# Substitutions in a nanobody against an HxlR-type helix-turn-helix protein

The target is an HxlR-type helix-turn-helix domain protein from Nocardioides. Its site combines several helices with neighboring loops and mixes hydrophobic and charged side chains.

Target sequence: MLLPSDPGRGVFHSRWDIEIIALGLMGECRFGDFQRRLGISRKVLSERLRQLVAEDFFERRLYQARPPRYEYRLTPKGKALRVAIAAMAAWVREWRPGLEDSWLIEPHE

Starting nanobody: QVQLQESGGGLVQAGGSLRLSCAASGNSISRVPTGWYRQAPGKEREFVAAITGGSSTFYADSVKGRFTISRDNAKNTVYLQMNSLKPEDTAVYYCASLYGAYWGQGTQVTVSS

Modelled complex:
């Protein structure tokens, strides 16, 4: 289920998962950029990205060999969530006006 | 209930510049993520740039350093300044609000070599 009360039975295991996917939809692909935008600890982000890769929402790709550096790119499965995110955003704008920007991605600097 | 209208497209020589405008009506875009996507013939629509209600900006790697997104809340309009244009930037450019819940009709940008 998308938002279950029982962790481990849902598509998402943390509130951060949808925000990470939304950032990926806007072109973010580097660990440091995700962390800066979200304002969460390295440990939390590392675990969320590991899980999202395991669930095939992102793929971890080598983009530099020396030293090895990785980026995280949305898979077709991950990109398909844009439509769901857009539908939820449209619902928030209509039924909870004033929440539409703060609901998903908030600037964190 | 948001209508988006793009303008500013056209034909330009490689190395040239264009500024696209996305004017919104029906509702304000000052508090919602709004951005630009593009679609070249035979290709899928791809993300170009976005600006959030908090004025954070996002860019595809292919346009970073060349394109700048901005917003004028008084005019309810988002702009895309496109500099150092290349033939591979040729596409129909679409304005989108709320991650693509609302789309404009598109404006053609053609960059000749």

All structures and binding outcomes here were computed, and none was measured. Numbering runs sequentially along each chain rather than following an antibody scheme. Each mutant was built on, and compared with, the best design so far, called the parent sequence. Substitutions always refer to the nanobody.

## G54K/Y99F

G54 in CDR2 grazed target D101. Y99 in CDR3 lay against target M26, I85, A86, L104 and I105, with a backbone hydrogen bond to R82. The mutant outperformed the starting design in silico and became the parent sequence.

F99 kept those contacts and added target A22, while K54 and nanobody T52 hydrogen-bonded to target E106. A ring without a hydroxyl plausibly suits this greasy patch, though either substitution could explain the gain.

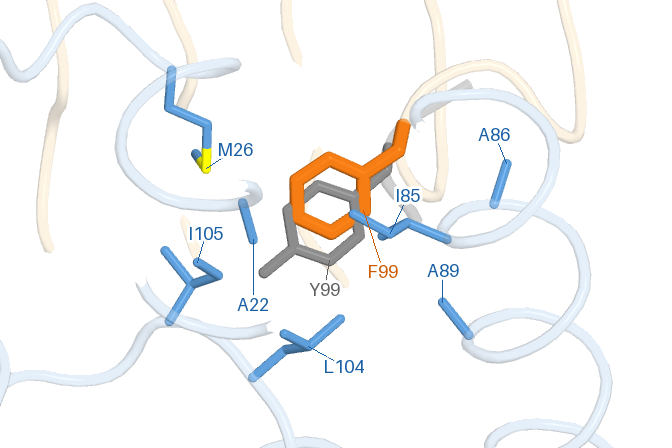
Y99F near target A22, M26, I85 and I105, with the old side chain gray, the new one orange and target residues blue. Throughout, dashed lines are the polar contacts of just the one model drawn; the text counts only contacts that most of the models share.

## A50F/F58M

In CDR2, A50 brushed target M26, while F58 spread across L23, M26, E28, R37 and I105. This pair underperformed badly in silico, yielding no reliable pose. Losing the broad ring at 58 may have contributed.

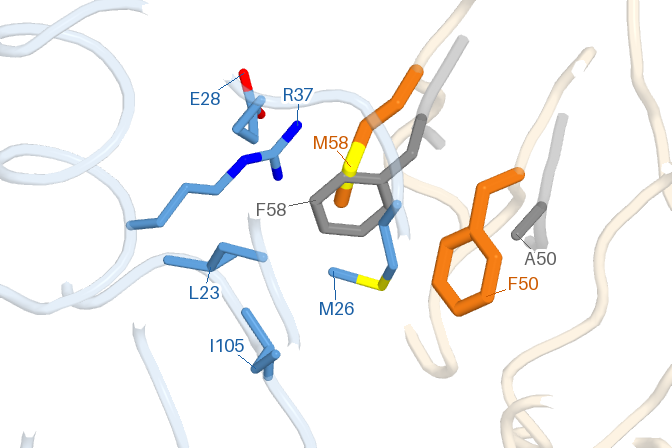
A50F and F58M near target L23, M26, E28 and R37.

## F58M/A101L

The same F58 substitution was paired with a change at A101, which rested on target A86 from CDR3. The mutant fell far below the parent sequence in silico and could not be placed confidently. F58M was common to both setbacks, but was never tested alone.

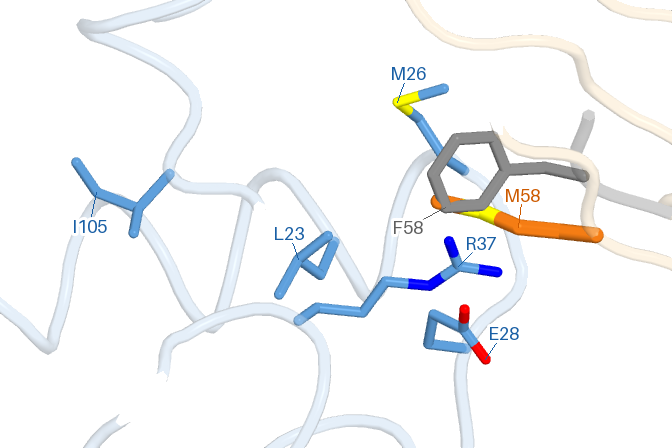
F58M near target L23, M26, R37 and I105.

## A50F/G53P/F58M/L98D

A50F/F58M returned with changes to G53, which skimmed target E106, and L98, which lay on target A89, A90 and R93. Together they outperformed the parent sequence in silico, and all four were kept.

The pose shifted. F50 covered target M26 and R37, M58 met E28, D33 and R37, and D98 formed a salt bridge with R93. Nanobody P33 also reached target M26. G53P, L98D or both evidently made the earlier pair workable, perhaps by favoring the new pose.

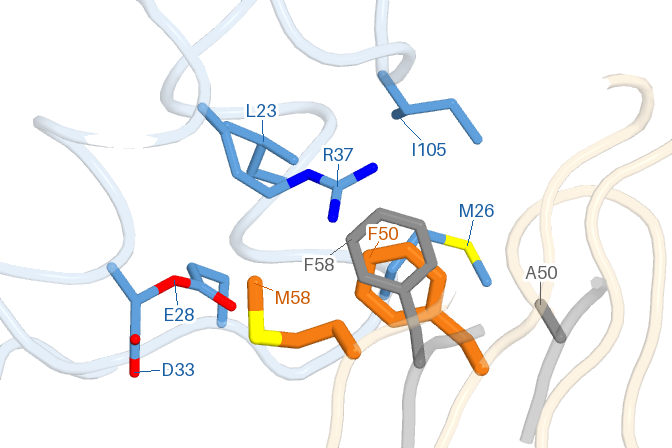
A50F and F58M near target M26, E28, D33 and R37.

## P33S/F50I/D98T/F99Y

P33 in CDR1, F50 and F99 all touched target M26, and D98 paired with target R93. In silico, the mutant underperformed by a wide margin, with no dependable pose. Thinning the hydrophobic cover over M26 while removing a salt bridge was probably too much.

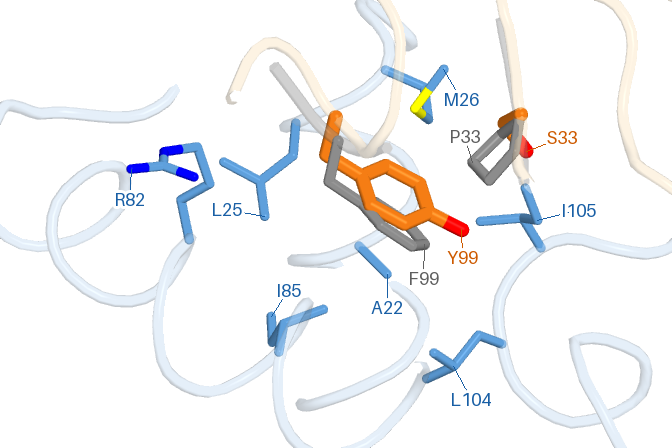
P33S and F99Y, overlaid on the parent pose, near target M26, I85 and I105.

## P53Q/A101F

P53 only grazed target D101 and E106, and nanobody A101 only grazed target R82. The mutant nevertheless underperformed heavily in silico, leaving its placement uncertain. Such faint contacts do not explain the drop, although proline may have been shaping CDR2.

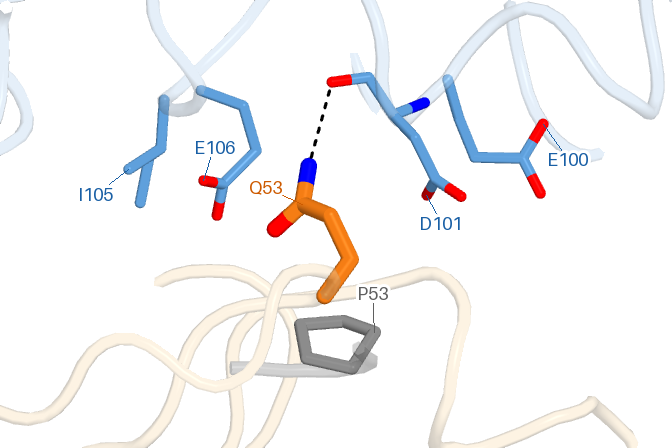
P53Q near target D101, I105 and E106.

## R31S/P53R/S56K/G100R

R31 hydrogen-bonded to the backbone of target R93, and S56 to target R37. P53 sat lightly by target D101 and E106, and G100 by R82. A large loss followed in silico, and no credible pose emerged. New positive charges near target R37 and R82 may have been repelled.

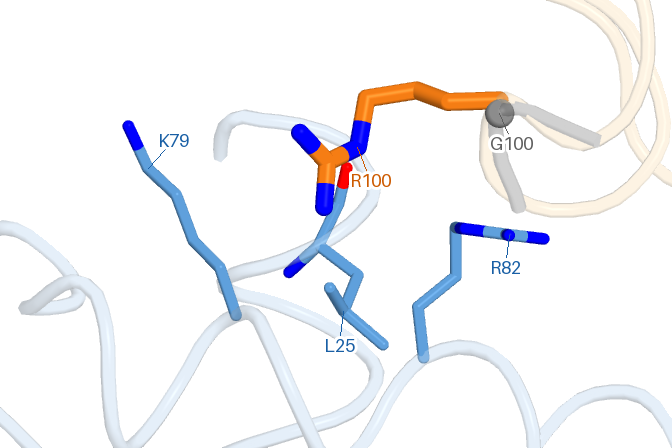
G100R, overlaid on the parent pose, near target L25, K79 and R82.

## T52Q/F99G

T52 touched target I105 and hydrogen-bonded to E106, while F99 lay among target M26, I85, A86 and I105. The mutant severely underperformed in silico, without a trustworthy pose. Glycine would leave that hydrophobic patch uncovered, and glutamine may be too long for the E106 bond.

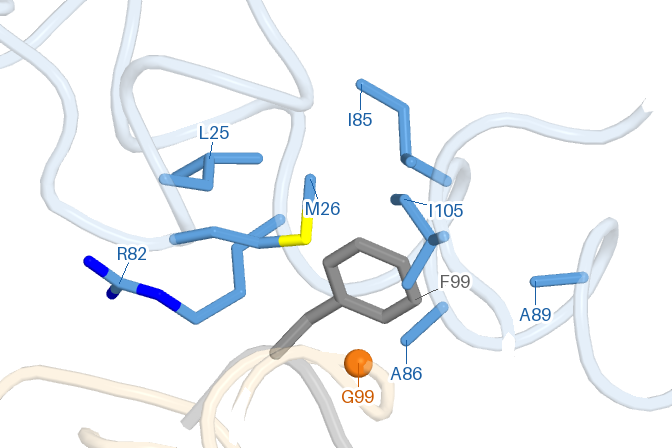
F99G near target M26, I85, A86 and I105.

## M58N/A101Q

M58 lay against target E28, D33 and R37, while A101 had little contact beyond a brush with target R82. The mutant outperformed the parent sequence in silico and replaced it.

N58 hydrogen-bonded to target E28, and Q101 settled against R82 and A86. Amides seem suited to these partly charged edges, though their contributions were not separated.

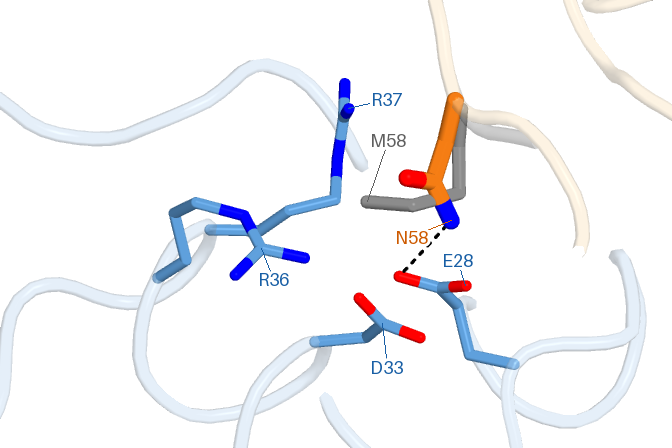
M58N near target E28, D33, R36 and R37.

## F50A/T52V

F50 now covered target M26, E28 and R37, and T52 still bonded to target E106. Changing both left the mutant far behind in silico, with no convincing pose. Alanine removes the ring and valine cannot form threonine's side-chain hydrogen bond, so either could have mattered.

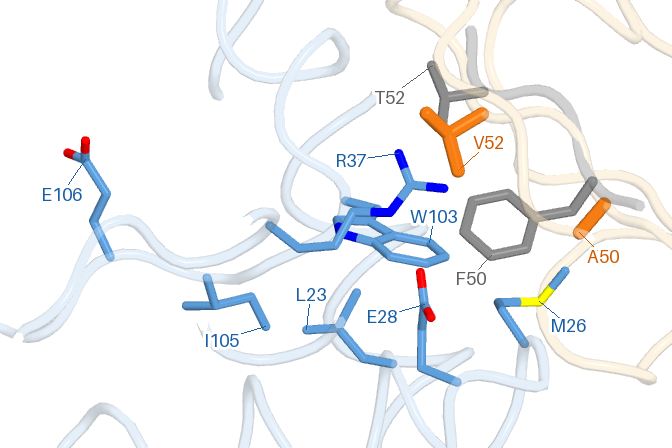
F50A and T52V near target M26, R37, I105 and E106.

## R31S/G35N/T52N/N58T

R31 lay against the like-charged target R93, and G35 skimmed target M26. T52 and N58 hydrogen-bonded to target E106 and E28, respectively. The mutant underperformed sharply in silico, and its pose was unresolved. Polar replacements of different lengths may have missed those partners, or asparagine may have crowded M26.

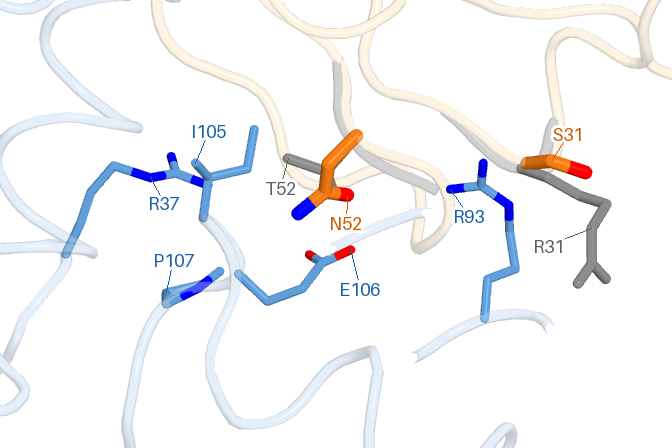
R31S and T52N, overlaid on the parent pose, near target R93, I105 and E106.

## T34V/N58M

T34 in CDR1 made marginal contact with target M26, and N58 bonded to target E28. In silico, the mutant roughly matched the parent sequence, which was retained.

V34 stayed marginal, and M58 lay on target D33 instead. The hydrogen bond to E28 therefore looked dispensable in this setting.

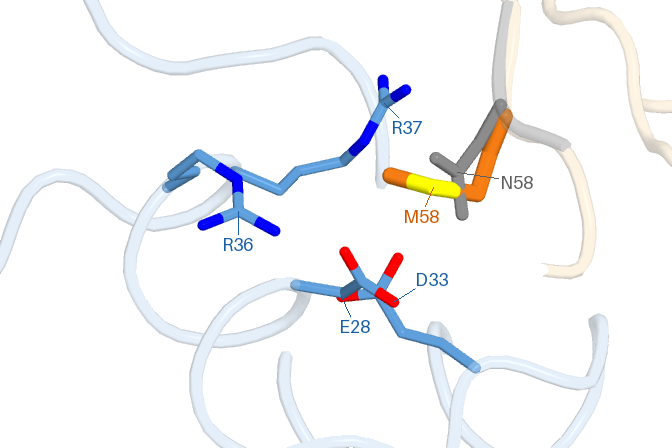
N58M near target E28, D33 and R37.

## T34V/Q101L

T34, at the fringe of target M26, was changed again, along with Q101, which rested on target R82 and A86. Performance in silico was essentially unchanged, so the parent sequence stayed.

V34 again grazed target M26, and L101 only brushed R82, V83 and A86. Position 101 apparently did not require an amide.

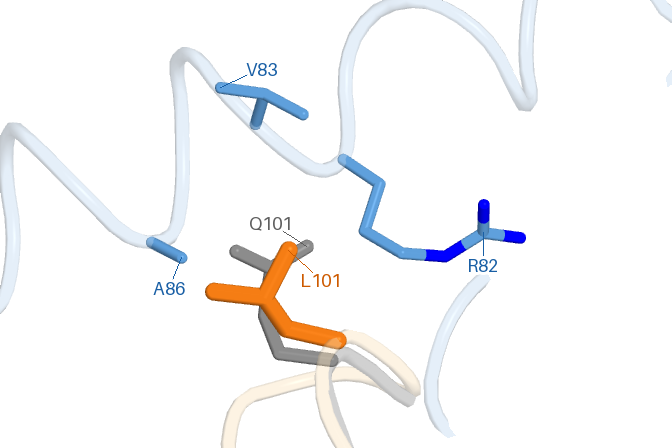
Q101L near target R82, V83 and A86.

## P33V/F50I

P33 touched target M26 and I105, while F50 spanned M26, E28 and R37. The mutant greatly underperformed in silico.

V33 kept proline's contacts, but I50 reached only target M26. Nanobody K54, S56 and Q101 also lost contacts, and gains elsewhere, including a salt bridge from D98 to target R93, did not compensate. The ring's reach at 50 probably mattered, though proline's rigidity may have too.

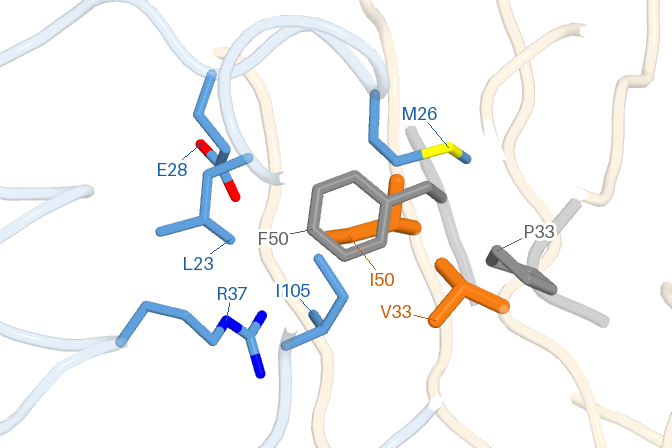
P33V and F50I near target M26, E28, R37 and I105.

## F99V/Q101M

F99 contacted target L25, M26, I85, A86 and I105, with Q101 beside R82 and A86. This mutant underperformed in silico, though less drastically than the previous one.

M101 added target V83, but V99 no longer reached I85 or I105. Valine was probably too small to span the patch.

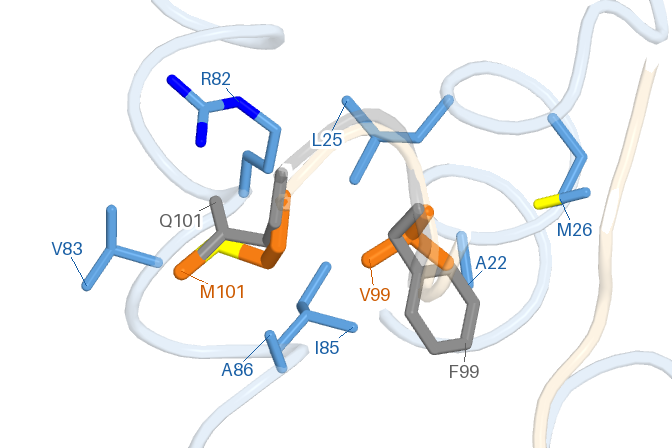
F99V and Q101M near target M26, R82, I85 and A86.

## R31Y/P33S

Within CDR1, R31 leaned on target R93, and P33 on target M26 and I105. The result was a steep decline in silico, with no reliable pose. Any relief of charge repulsion did not help, perhaps because serine stripped away nonpolar contact and loosened the loop.

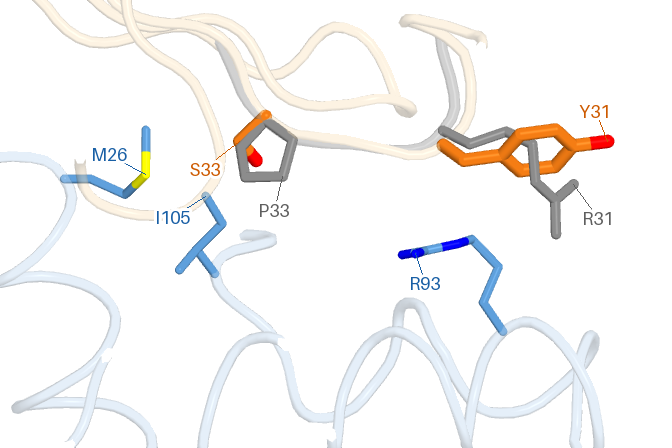
R31Y and P33S, overlaid on the parent pose, near target M26, R93 and I105.

## V32A/F99W/G100Y/Q101Y

V32 grazed target R93 and G100 grazed R82. F99 occupied the hydrophobic patch, and Q101 lay on target R82 and A86. The mutant underperformed dramatically in silico and could not be positioned with confidence. Three consecutive bulky aromatics may have overfilled the space available to CDR3.

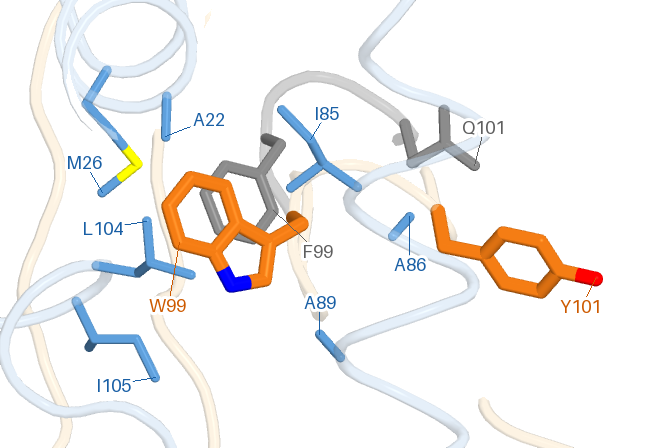
F99W and Q101Y near target M26, I85, A86 and I105.

## What this target wants from a binder

The best design was the mutant from the M58N/A101Q step, carrying A50F/G53P/G54K/F58N/L98D/Y99F/A101Q relative to the start. It far outperformed the starting nanobody in silico, with a confidently predicted interface.

Final sequence: QVQLQESGGGLVQAGGSLRLSCAASGNSISRVPTGWYRQAPGKEREFVAFITPKSSTNYADSVKGRFTISRDNAKNTVYLQMNSLKPEDTAVYYCASDFGQYWGQGTQVTVSS

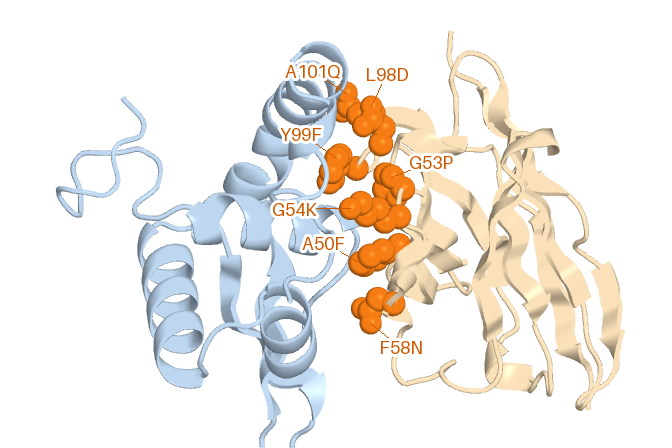
The final complex, with the target pale blue, the nanobody pale orange and side chains that differ from the start as orange spheres.

The predictions favored a hydrophobic core around target M26, made of nanobody P33, F50 and F99, with framework Y37 bonding to the M26 backbone. Phenylalanine at 99 also reached target I85 and I105, and at 50 it extended to E28 and R37.

Around that core, the models favored polar partners: short hydroxyl side chains at 52 and 56 for target E106 and R37, and K54 alongside target D101 and E106. Framework E44 and D61 formed salt bridges with target R61 and R30. Positions 34, 58 and 101 were more forgiving, accepting valine, methionine and leucine, respectively.

The predictions argued against shrinking the rings at 50 and 99, replacing P33, T52 or P53, crowding CDR3 with aromatics, or adding positive charge beside the target's arginines. These lessons came from combined substitutions, and context mattered: A50F/F58M underperformed as a pair, yet belonged to a mutant that outperformed the same parent sequence in silico.